# Reading a nanobody interface on a VRR-NUC domain

The surface covered by this nanobody is formed by the end of a helix, the long loop that follows it, and a helix and loop near the target's C-terminus. It mixes charged side chains with nonpolar ones. The target is a bacterial VRR-NUC domain-containing protein.

Target sequence: MSSTPEGKVKKDIKKLLDEAGFWRAGAKQPDIPVAGSYYMPVQNGMGVIGIPDFVGVAWGGRRFDIEAKAPGEAPTPNQLKRHEEIVAAGGIVLVVDDVSKLAEFFNDHPPNEPWEPPCR

Starting nanobody: QVQLQESGGGLVEAGGSLRLSCLGSGLDSVYNNMGWFRQAPGKEREFVASISKLGLNTNYADSVKGRFTISRDNAKNTVYLQMSSLKPEDTAVYYCAGIDEDGEEVWGQGTQVTVSS

This is the structural model for those sequences.
Amino acid sequence: MSSTPEGKVKKDIKKLLDEAGFWRAGAKQPDIPVAGSYYMPVQNGMGVIGIPDFVGVAWGGRRFDIEAKAPGEAPTPNQLKRHEEIVAAGGIVLVVDDVSKLAEFFNDHPPNEPWEPPCR
Amino acid sequence: QVQLQESGGGLVEAGGSLRLSCLGSGLDSVYNNMGWFRQAPGKEREFVASISKLGLNTNYADSVKGRFTISRDNAKNTVYLQMSSLKPEDTAVYYCAGIDEDGEEVWGQGTQVTVSS
Repeated sequence: MSSTPEGKVKKDIKKLLDEAGFWRAGAKQPDIPVAGSYYMPVQNGMGVIGIPDFVGVAWGGRRFDIEAKAPGEAPTPNQLKRHEEIVAAGGIVLVVDDVSKLAEFFNDHPPNEPWEPPCR
Repeated sequence: QVQLQESGGGLVEAGGSLRLSCLGSGLDSVYNNMGWFRQAPGKEREFVASISKLGLNTNYADSVKGRFTISRDNAKNTVYLQMSSLKPEDTAVYYCAGIDEDGEEVWGQGTQVTVSS
């Protein structure tokens, strides 16, 4: 249980995802349509270094990843390398140090609707 | 323990309007997702509309798009379905459903909507 600044941002992102109607992997799939799905990779030292904190699917089947950071902090070099790999494969990466910006992003690009982010 | 209670059903003429309400009660009664389903006699239950807790994600069945509007008032633990331009084929029992924080579905008892021609 973390009360670090980054840990608080991560908790806020999870709350926002749940409140926006995302389905968390491992829970029963509901009959009510969901905005998308997500999963939080376990940080136990056995995974790929720099993997984002949230991995999911929304926007009509598009993979997205969210990297939580303490306010004002940037991704590490390993995280940036992973982000480049994900984007090159067609995924979406969001770096979030302020959950209100993520809320505005969902408002501008509703997760339950197909959306094609800029390709370049 | 957690319960959903629909209200606002009744008899209305074709072309009319009706507003359904779904009140959540019990501990932690505000749900992340809530929605409306309906079931006409002899038919399978079908999805009508849904809304996320923050209202950012709304969905509608094609058959009701442009005629029905879902909304919610979290301070009152209530979800609404504003139905306009009602047609006889909208006649059904309307059920409210919600997904709690543990991922469990909860259903109301249903309210009858009858649209006469």

Every structure and binding effect here is computed, not measured. Numbering runs sequentially along each chain, with no antibody scheme. Each mutant is made from the best design so far, called the parent, and all changes are to the binder.

At the start, the binder's CDR1 and CDR2 meet target E19, and CDR2 also reaches target N107 and N112. CDR3 and framework F37 and F47 cover the target loop from P30 to P33.

## G35F + A97P

G35F + A97P versus the parent: predicted weaker. Binder G35 in CDR1 and A97 in CDR3 only graze target I32, and the mutant has no reliable modelled pose. A large ring may not fit, or proline may distort the backbone; the pair cannot separate these possibilities. The parent stays.

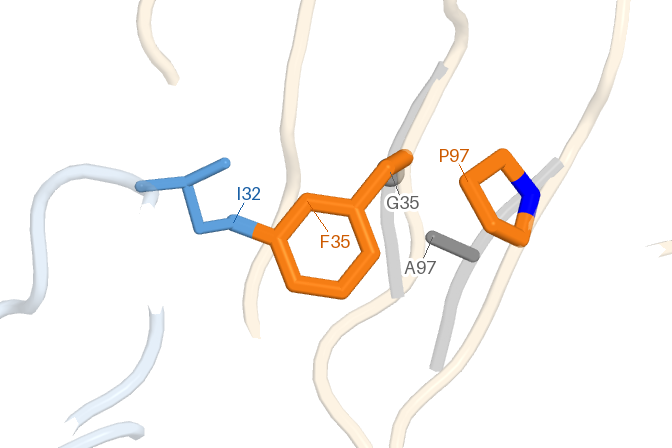
G35F + A97P near target I32, with old side chains gray, new ones orange and target residues blue, as in all the close-ups. In every panel, a dashed line is a polar contact in that particular model; the description keeps to bonds found in a majority of the models.

## N33L

For the N33L mutant, predicted affinity improves. In CDR1, asparagine only brushes target G21, I32 and P33, whereas leucine settles against target I32 and V34. A nonpolar side chain probably suits these greasy neighbors better than an amide, even though binder N59 loses contact with target P33. N33L is carried forward.

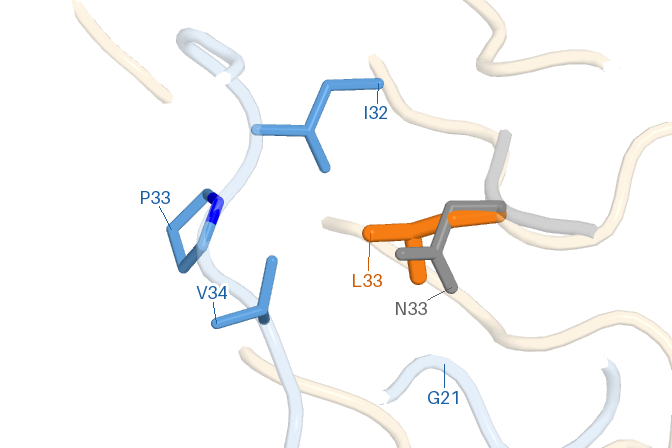
N33L beside target G21, I32, P33 and V34.

## L33W + T58S

Against the target, L33W + T58S is predicted to perform far worse than the parent. No dependable pose emerges. The parent's L33 lies against target I32 and V34, and its CDR2 residue T58 makes a backbone hydrogen bond to target N112. Serine could keep that bond, so tryptophan's bulk is the likelier suspect, though neither change is tested alone. Both are dropped.

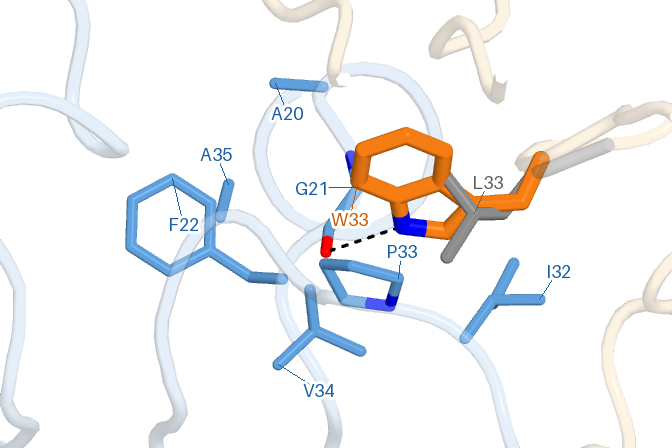
L33W amid target A20 to F22 and I32 to A35.

## G103R + E105D

Put simply, G103R + E105D is predicted to make the binder stick more tightly. In CDR3, G103 has no steady contact, while R103 makes a backbone hydrogen bond to target K28. Binder E105 touches target P30 and D31 and bonds to the D31 backbone, but puts acid beside acid. The shorter D105 forms a salt bridge with target K28 instead.

Elsewhere, binder L33 trades target V34 for W23, and binder S52 gains a hydrogen bond to the target A20 backbone. Better charge pairing plausibly helps, but this mutant cannot divide the credit. Both changes are kept.

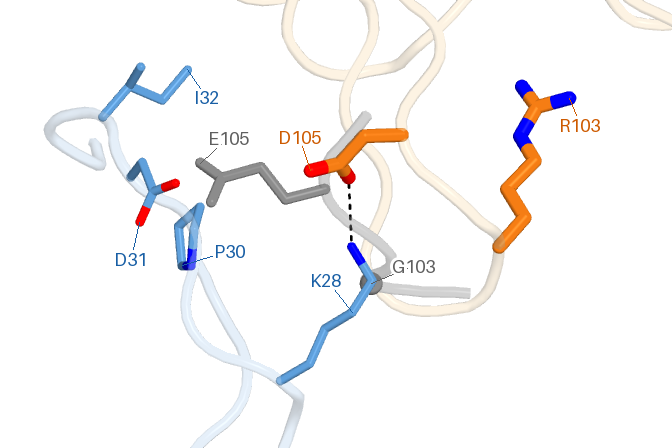
G103R + E105D near target K28, P30, D31 and I32.

## V30P + N57Y

With V30P + N57Y, the binder is expected to hold the target more firmly. CDR1 position 30 has no steady contact before or after. In CDR2, N57 touches target A35 and hydrogen-bonds to target N112. Y57 gives up that bond but spreads over target P33, V34, A35, P111 and N112, bonding to the V34 backbone.

A broad ring with a polar tip seems well suited to nonpolar residues with exposed backbone, although the proline may contribute through loop shape. This mutant becomes the parent, in which binder D105 also lies near the like charge of target D31.

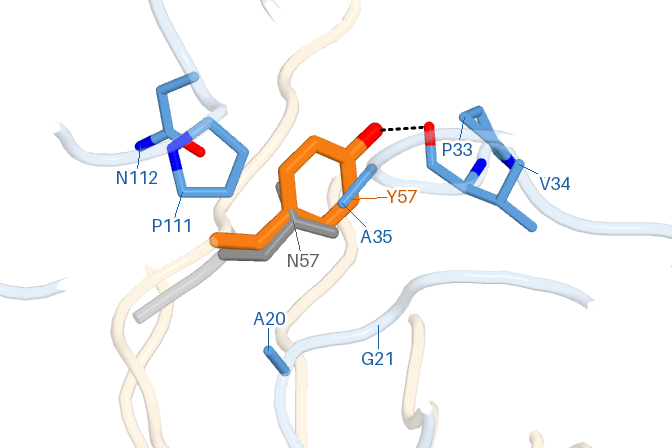
N57Y with target P33 to A35, P111 and N112.

## G35D + S50G

G35D + S50G compared with the parent: much weaker in the prediction. Binder G35 skims target I32, and S50 in CDR2 rests against it; the mutant cannot be placed with confidence. Burying a charge beside isoleucine could be costly, as could removing the serine side chain. Neither change is kept.

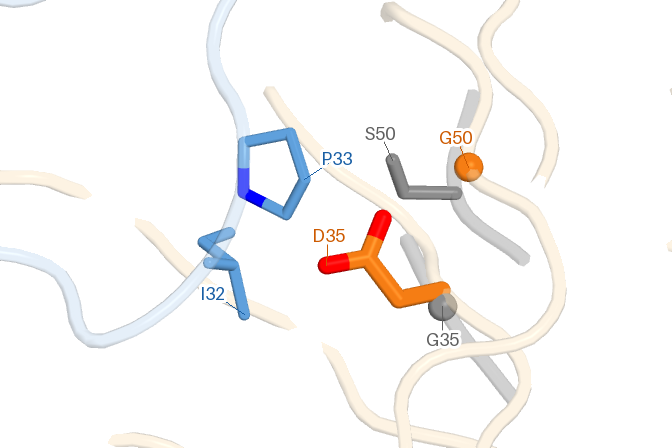
G35D + S50G beside target I32 and P33.

## Y31L

For Y31L, computed affinity declines sharply. Neither side chain at this CDR1 position makes steady contact with the target. Binder R103 loses its bond to target K28, while binder E101 and D102 gain polar contacts with target R24. These shifts do not explain so large a loss; the tyrosine may support the binder's own loops. Y31 stays.

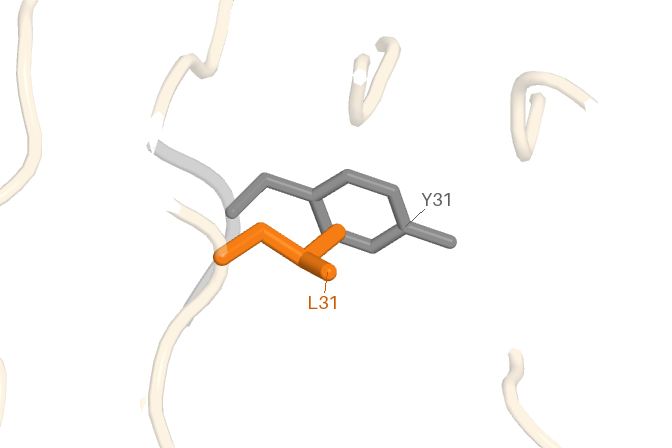
Y31L, with no target residue close enough to draw.

## S52Y

The S52Y mutant is modelled as performing far worse than the parent. In CDR2, serine nestles against target A20 and hydrogen-bonds to its backbone. Tyrosine touches target A20, G21 and W23 but loses that bond. Binder K53 also loses its backbone bond to target E19, and binder N32 leaves target D18. The ring probably pries the binder away from the helix end, so S52 stays.

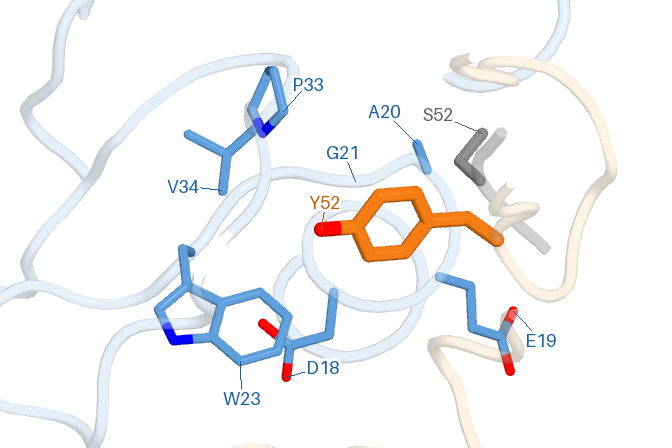
S52Y near target D18 to G21 and W23.

## G35F + D100N

In short, G35F + D100N is predicted to loosen the binder's grip greatly. In the parent, G35 grazes target I32 and CDR3 residue D100 makes a backbone hydrogen bond to target K28. The mutant yields no trustworthy pose. Every replacement of G35 tried shares that fate, suggesting little room there, but each comes with a second change. The parent is retained.

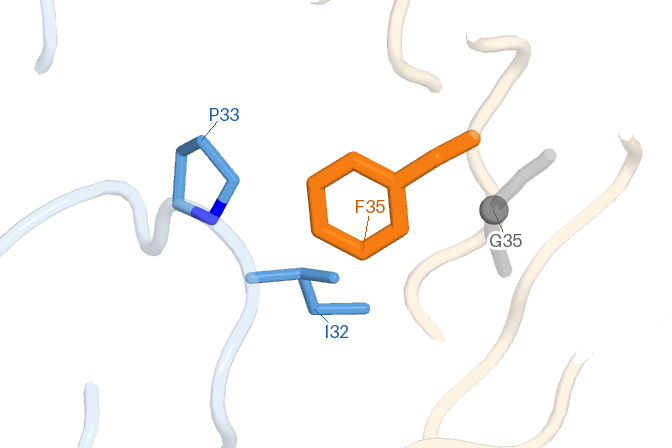
G35F next to target I32 and P33.

## D105W

With D105W, the binder is expected to hold the target less firmly. Tryptophan lies against target P30 and I32 and bonds to the P30 backbone, removing the acid near target D31. However, it gives up the salt bridge to target K28, and binder L54, L56 and I99 lose contacts. The added surface apparently does not repay these losses. D105 stays.

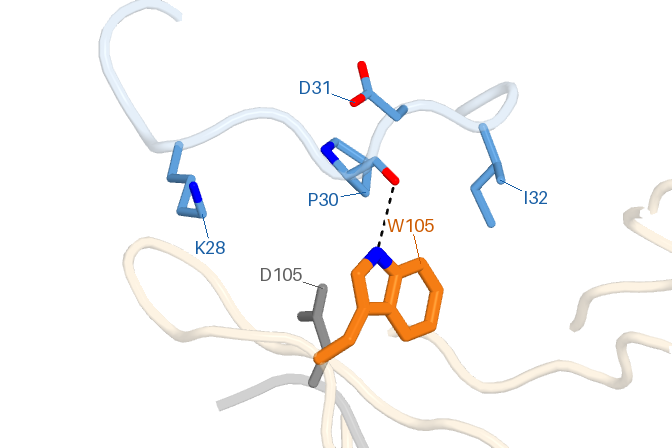
D105W among target K28, P30, D31 and I32.

## S50F

S50F versus the parent: predicted far weaker. Both side chains touch target I32, so the ring finds no new partner. Meanwhile, binder L54 parts from target A20 and binder Y57 from target P33. Phenylalanine probably crowds the interface and displaces the rest of CDR2, despite having a nonpolar neighbor. The change is discarded.

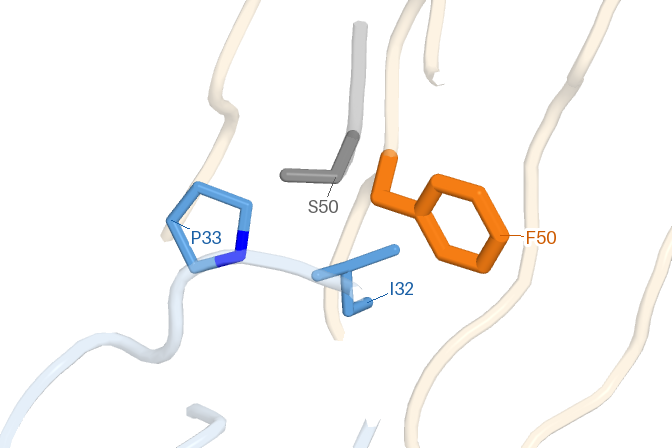
S50F beside target I32 and P33.

## S52H + Y57I

For S52H + Y57I, predicted affinity falls steeply. No convincing pose remains to inspect. The pair replaces both the serine bonded to the target A20 backbone and the tyrosine bonded to the target V34 backbone. Histidine may crowd the first site, and isoleucine has no hydroxyl for the second; either could account for the loss. The parent stands.

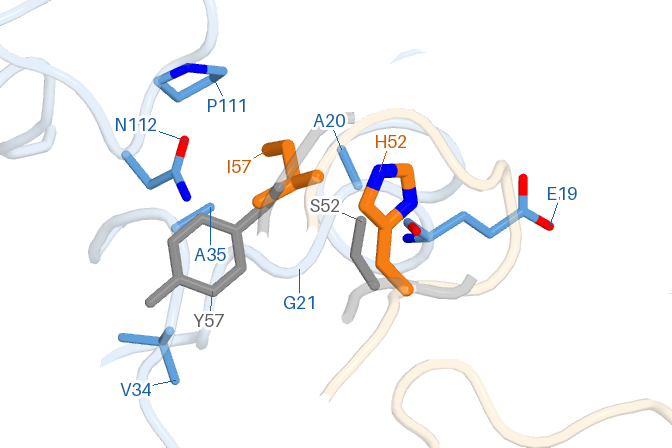
S52H + Y57I near target E19 to G21, V34, A35, P111 and N112.

## K53N

Against the target, K53N is computed to fare much worse than the parent. Asparagine keeps this CDR2 position's backbone bond and contact with target E19, but loses lysine's salt bridge. Binder L54 and L56 also lose their contacts with target A20 and F106, respectively. The cost could come from the charge, the loosened packing or both. K53N is not kept.

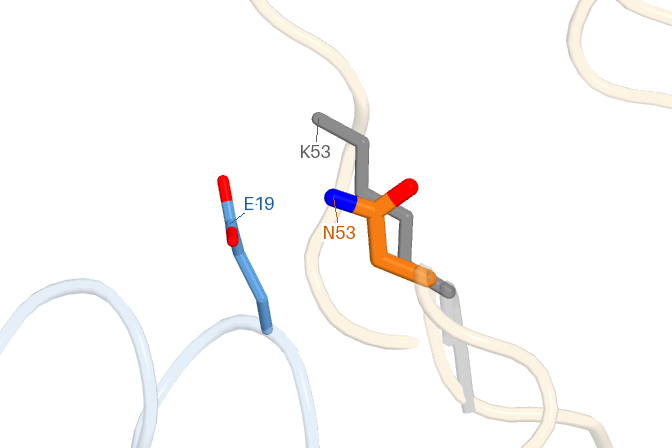
K53N opposite target E19.

## D105E

Put simply, D105E is predicted to make the binder stick less tightly. The restored glutamate touches target P30 and D31 and bonds to the D31 and I32 backbone, while binder R45 gains a salt bridge to target D31. Yet the bridge to target K28 disappears, as does binder S52's bond to target A20.

With R103 held constant, this isolates a preference for aspartate. Its shorter reach seems to suit target K28 and the seating of the whole binder. D105 stays.

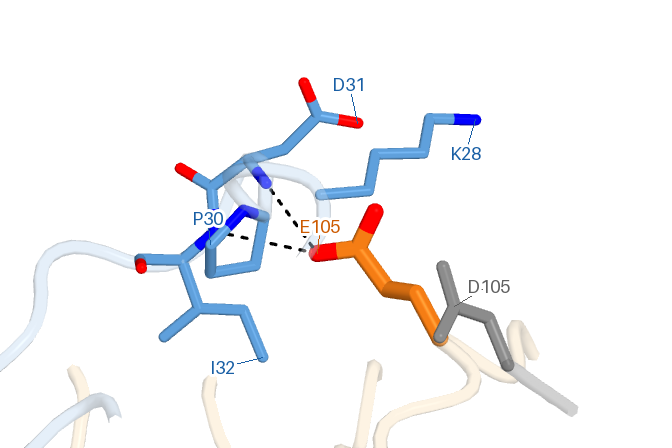
D105E near target K28, P30, D31 and I32.

## K53L + L56V

With K53L + L56V, the binder is expected to grip the target more strongly. L53 keeps the backbone bond and contact with target E19, without a salt bridge. Also in CDR2, V56 retains leucine's contacts with target F106 and N107 and adds target A20 and P111. Binder L54 now reaches target L16.

The salt bridge is therefore dispensable in this combination. Leucine may preserve nonpolar packing that asparagine could not, or valine's fit may offset a loss at position 53. Both changes are carried forward.

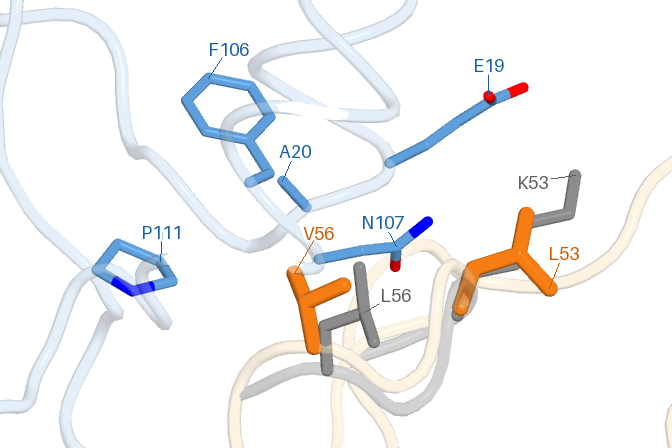
K53L + L56V with target E19, A20, F106, N107 and P111.

## S50L + Y57N

S50L + Y57N compared with the parent: far weaker by prediction. L50 presses against target I32 and P33, which serine only brushes in this parent. N57 bonds to the backbone of target A20 and N112, but abandons tyrosine's packing and backbone bonds at target P33 and V34. Binder V56 also loses target F106. Crowding at position 50 and loss of the ring are both plausible causes, and both changes are dropped.

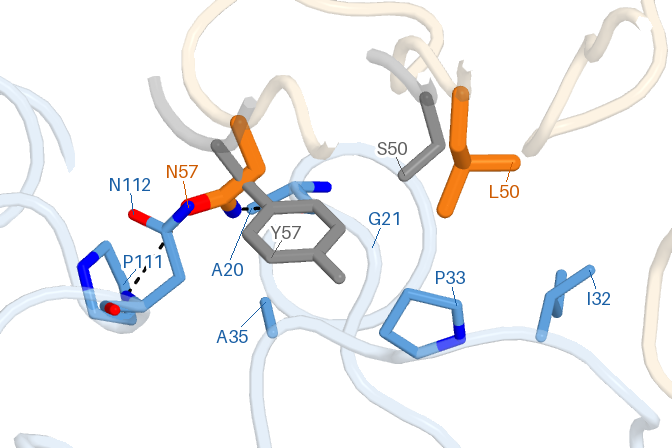
S50L + Y57N near target A20, G21, I32, P33, A35, P111 and N112.

## I99A

For I99A, modelled affinity improves. In CDR3, isoleucine lies against target W23, D31 and I32, whereas alanine only skims target W23, P30 and I32. Binder framework residues F37 and W107 gain contact with target D31, although binder F47 leaves target I32 and binder D100 loses its bond to target K28. Removing bulk may let the target loop settle against the framework. I99A is kept.

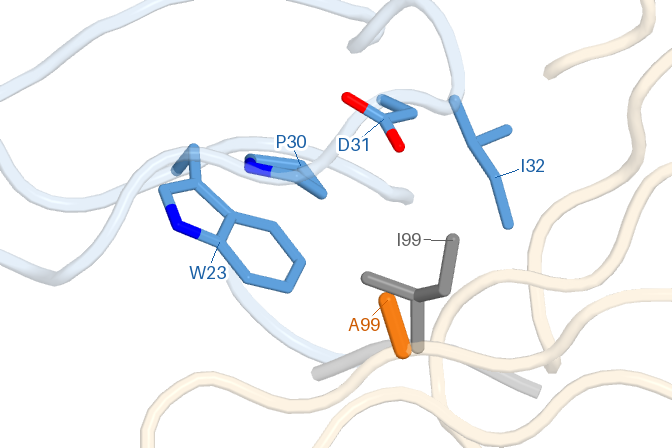
I99A beside target W23, P30, D31 and I32.

## The resulting design

The best design overall carries V30P + N33L + K53L + L56V + N57Y + I99A + G103R + E105D. It is predicted to bind far better than the start, with a confidently modelled interface.

Final nanobody: QVQLQESGGGLVEAGGSLRLSCLGSGLDSPYNLMGWFRQAPGKEREFVASISLLGVYTNYADSVKGRFTISRDNAKNTVYLQMSSLKPEDTAVYYCAGADEDREDVWGQGTQVTVSS

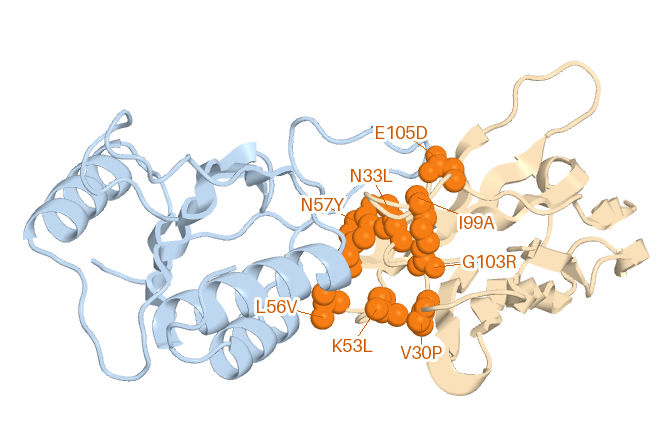
The whole final complex, with the target pale blue, the binder pale orange and side chains that differ from the start as orange spheres.

## What this target wants

The predictions favor a close fit of CDR2 to the helix end at target E19 and A20. Small, polar S52 and the backbones of L53 and L54 supply the hydrogen bonds. Compact, nonpolar V56 meets target A20, F106 and N107, while Y57 offers a ring and hydroxyl to target P33 to A35, and T58 holds target N112 through its backbone.

Along the target loop, they favor a medium nonpolar side chain at binder position 33 for target W23, I32 and V34, and a small one at position 99. Binder F37, F47 and W107 complete that face. Binder E101 pairs with target K14 and R24 in the final model. Aspartate is preferred to glutamate or tryptophan at binder position 105, although its bridge to target K28 is not among the final contacts.

The predictions argue against large rings at binder positions 50 and 52, asparagine at 53, and leucine in place of Y31. Less certainly, since the evidence comes from paired changes, they discourage replacing G35 or Y57, or enlarging L33 to tryptophan. On this surface, extra contact is a poor trade when it unseats the neighboring residues.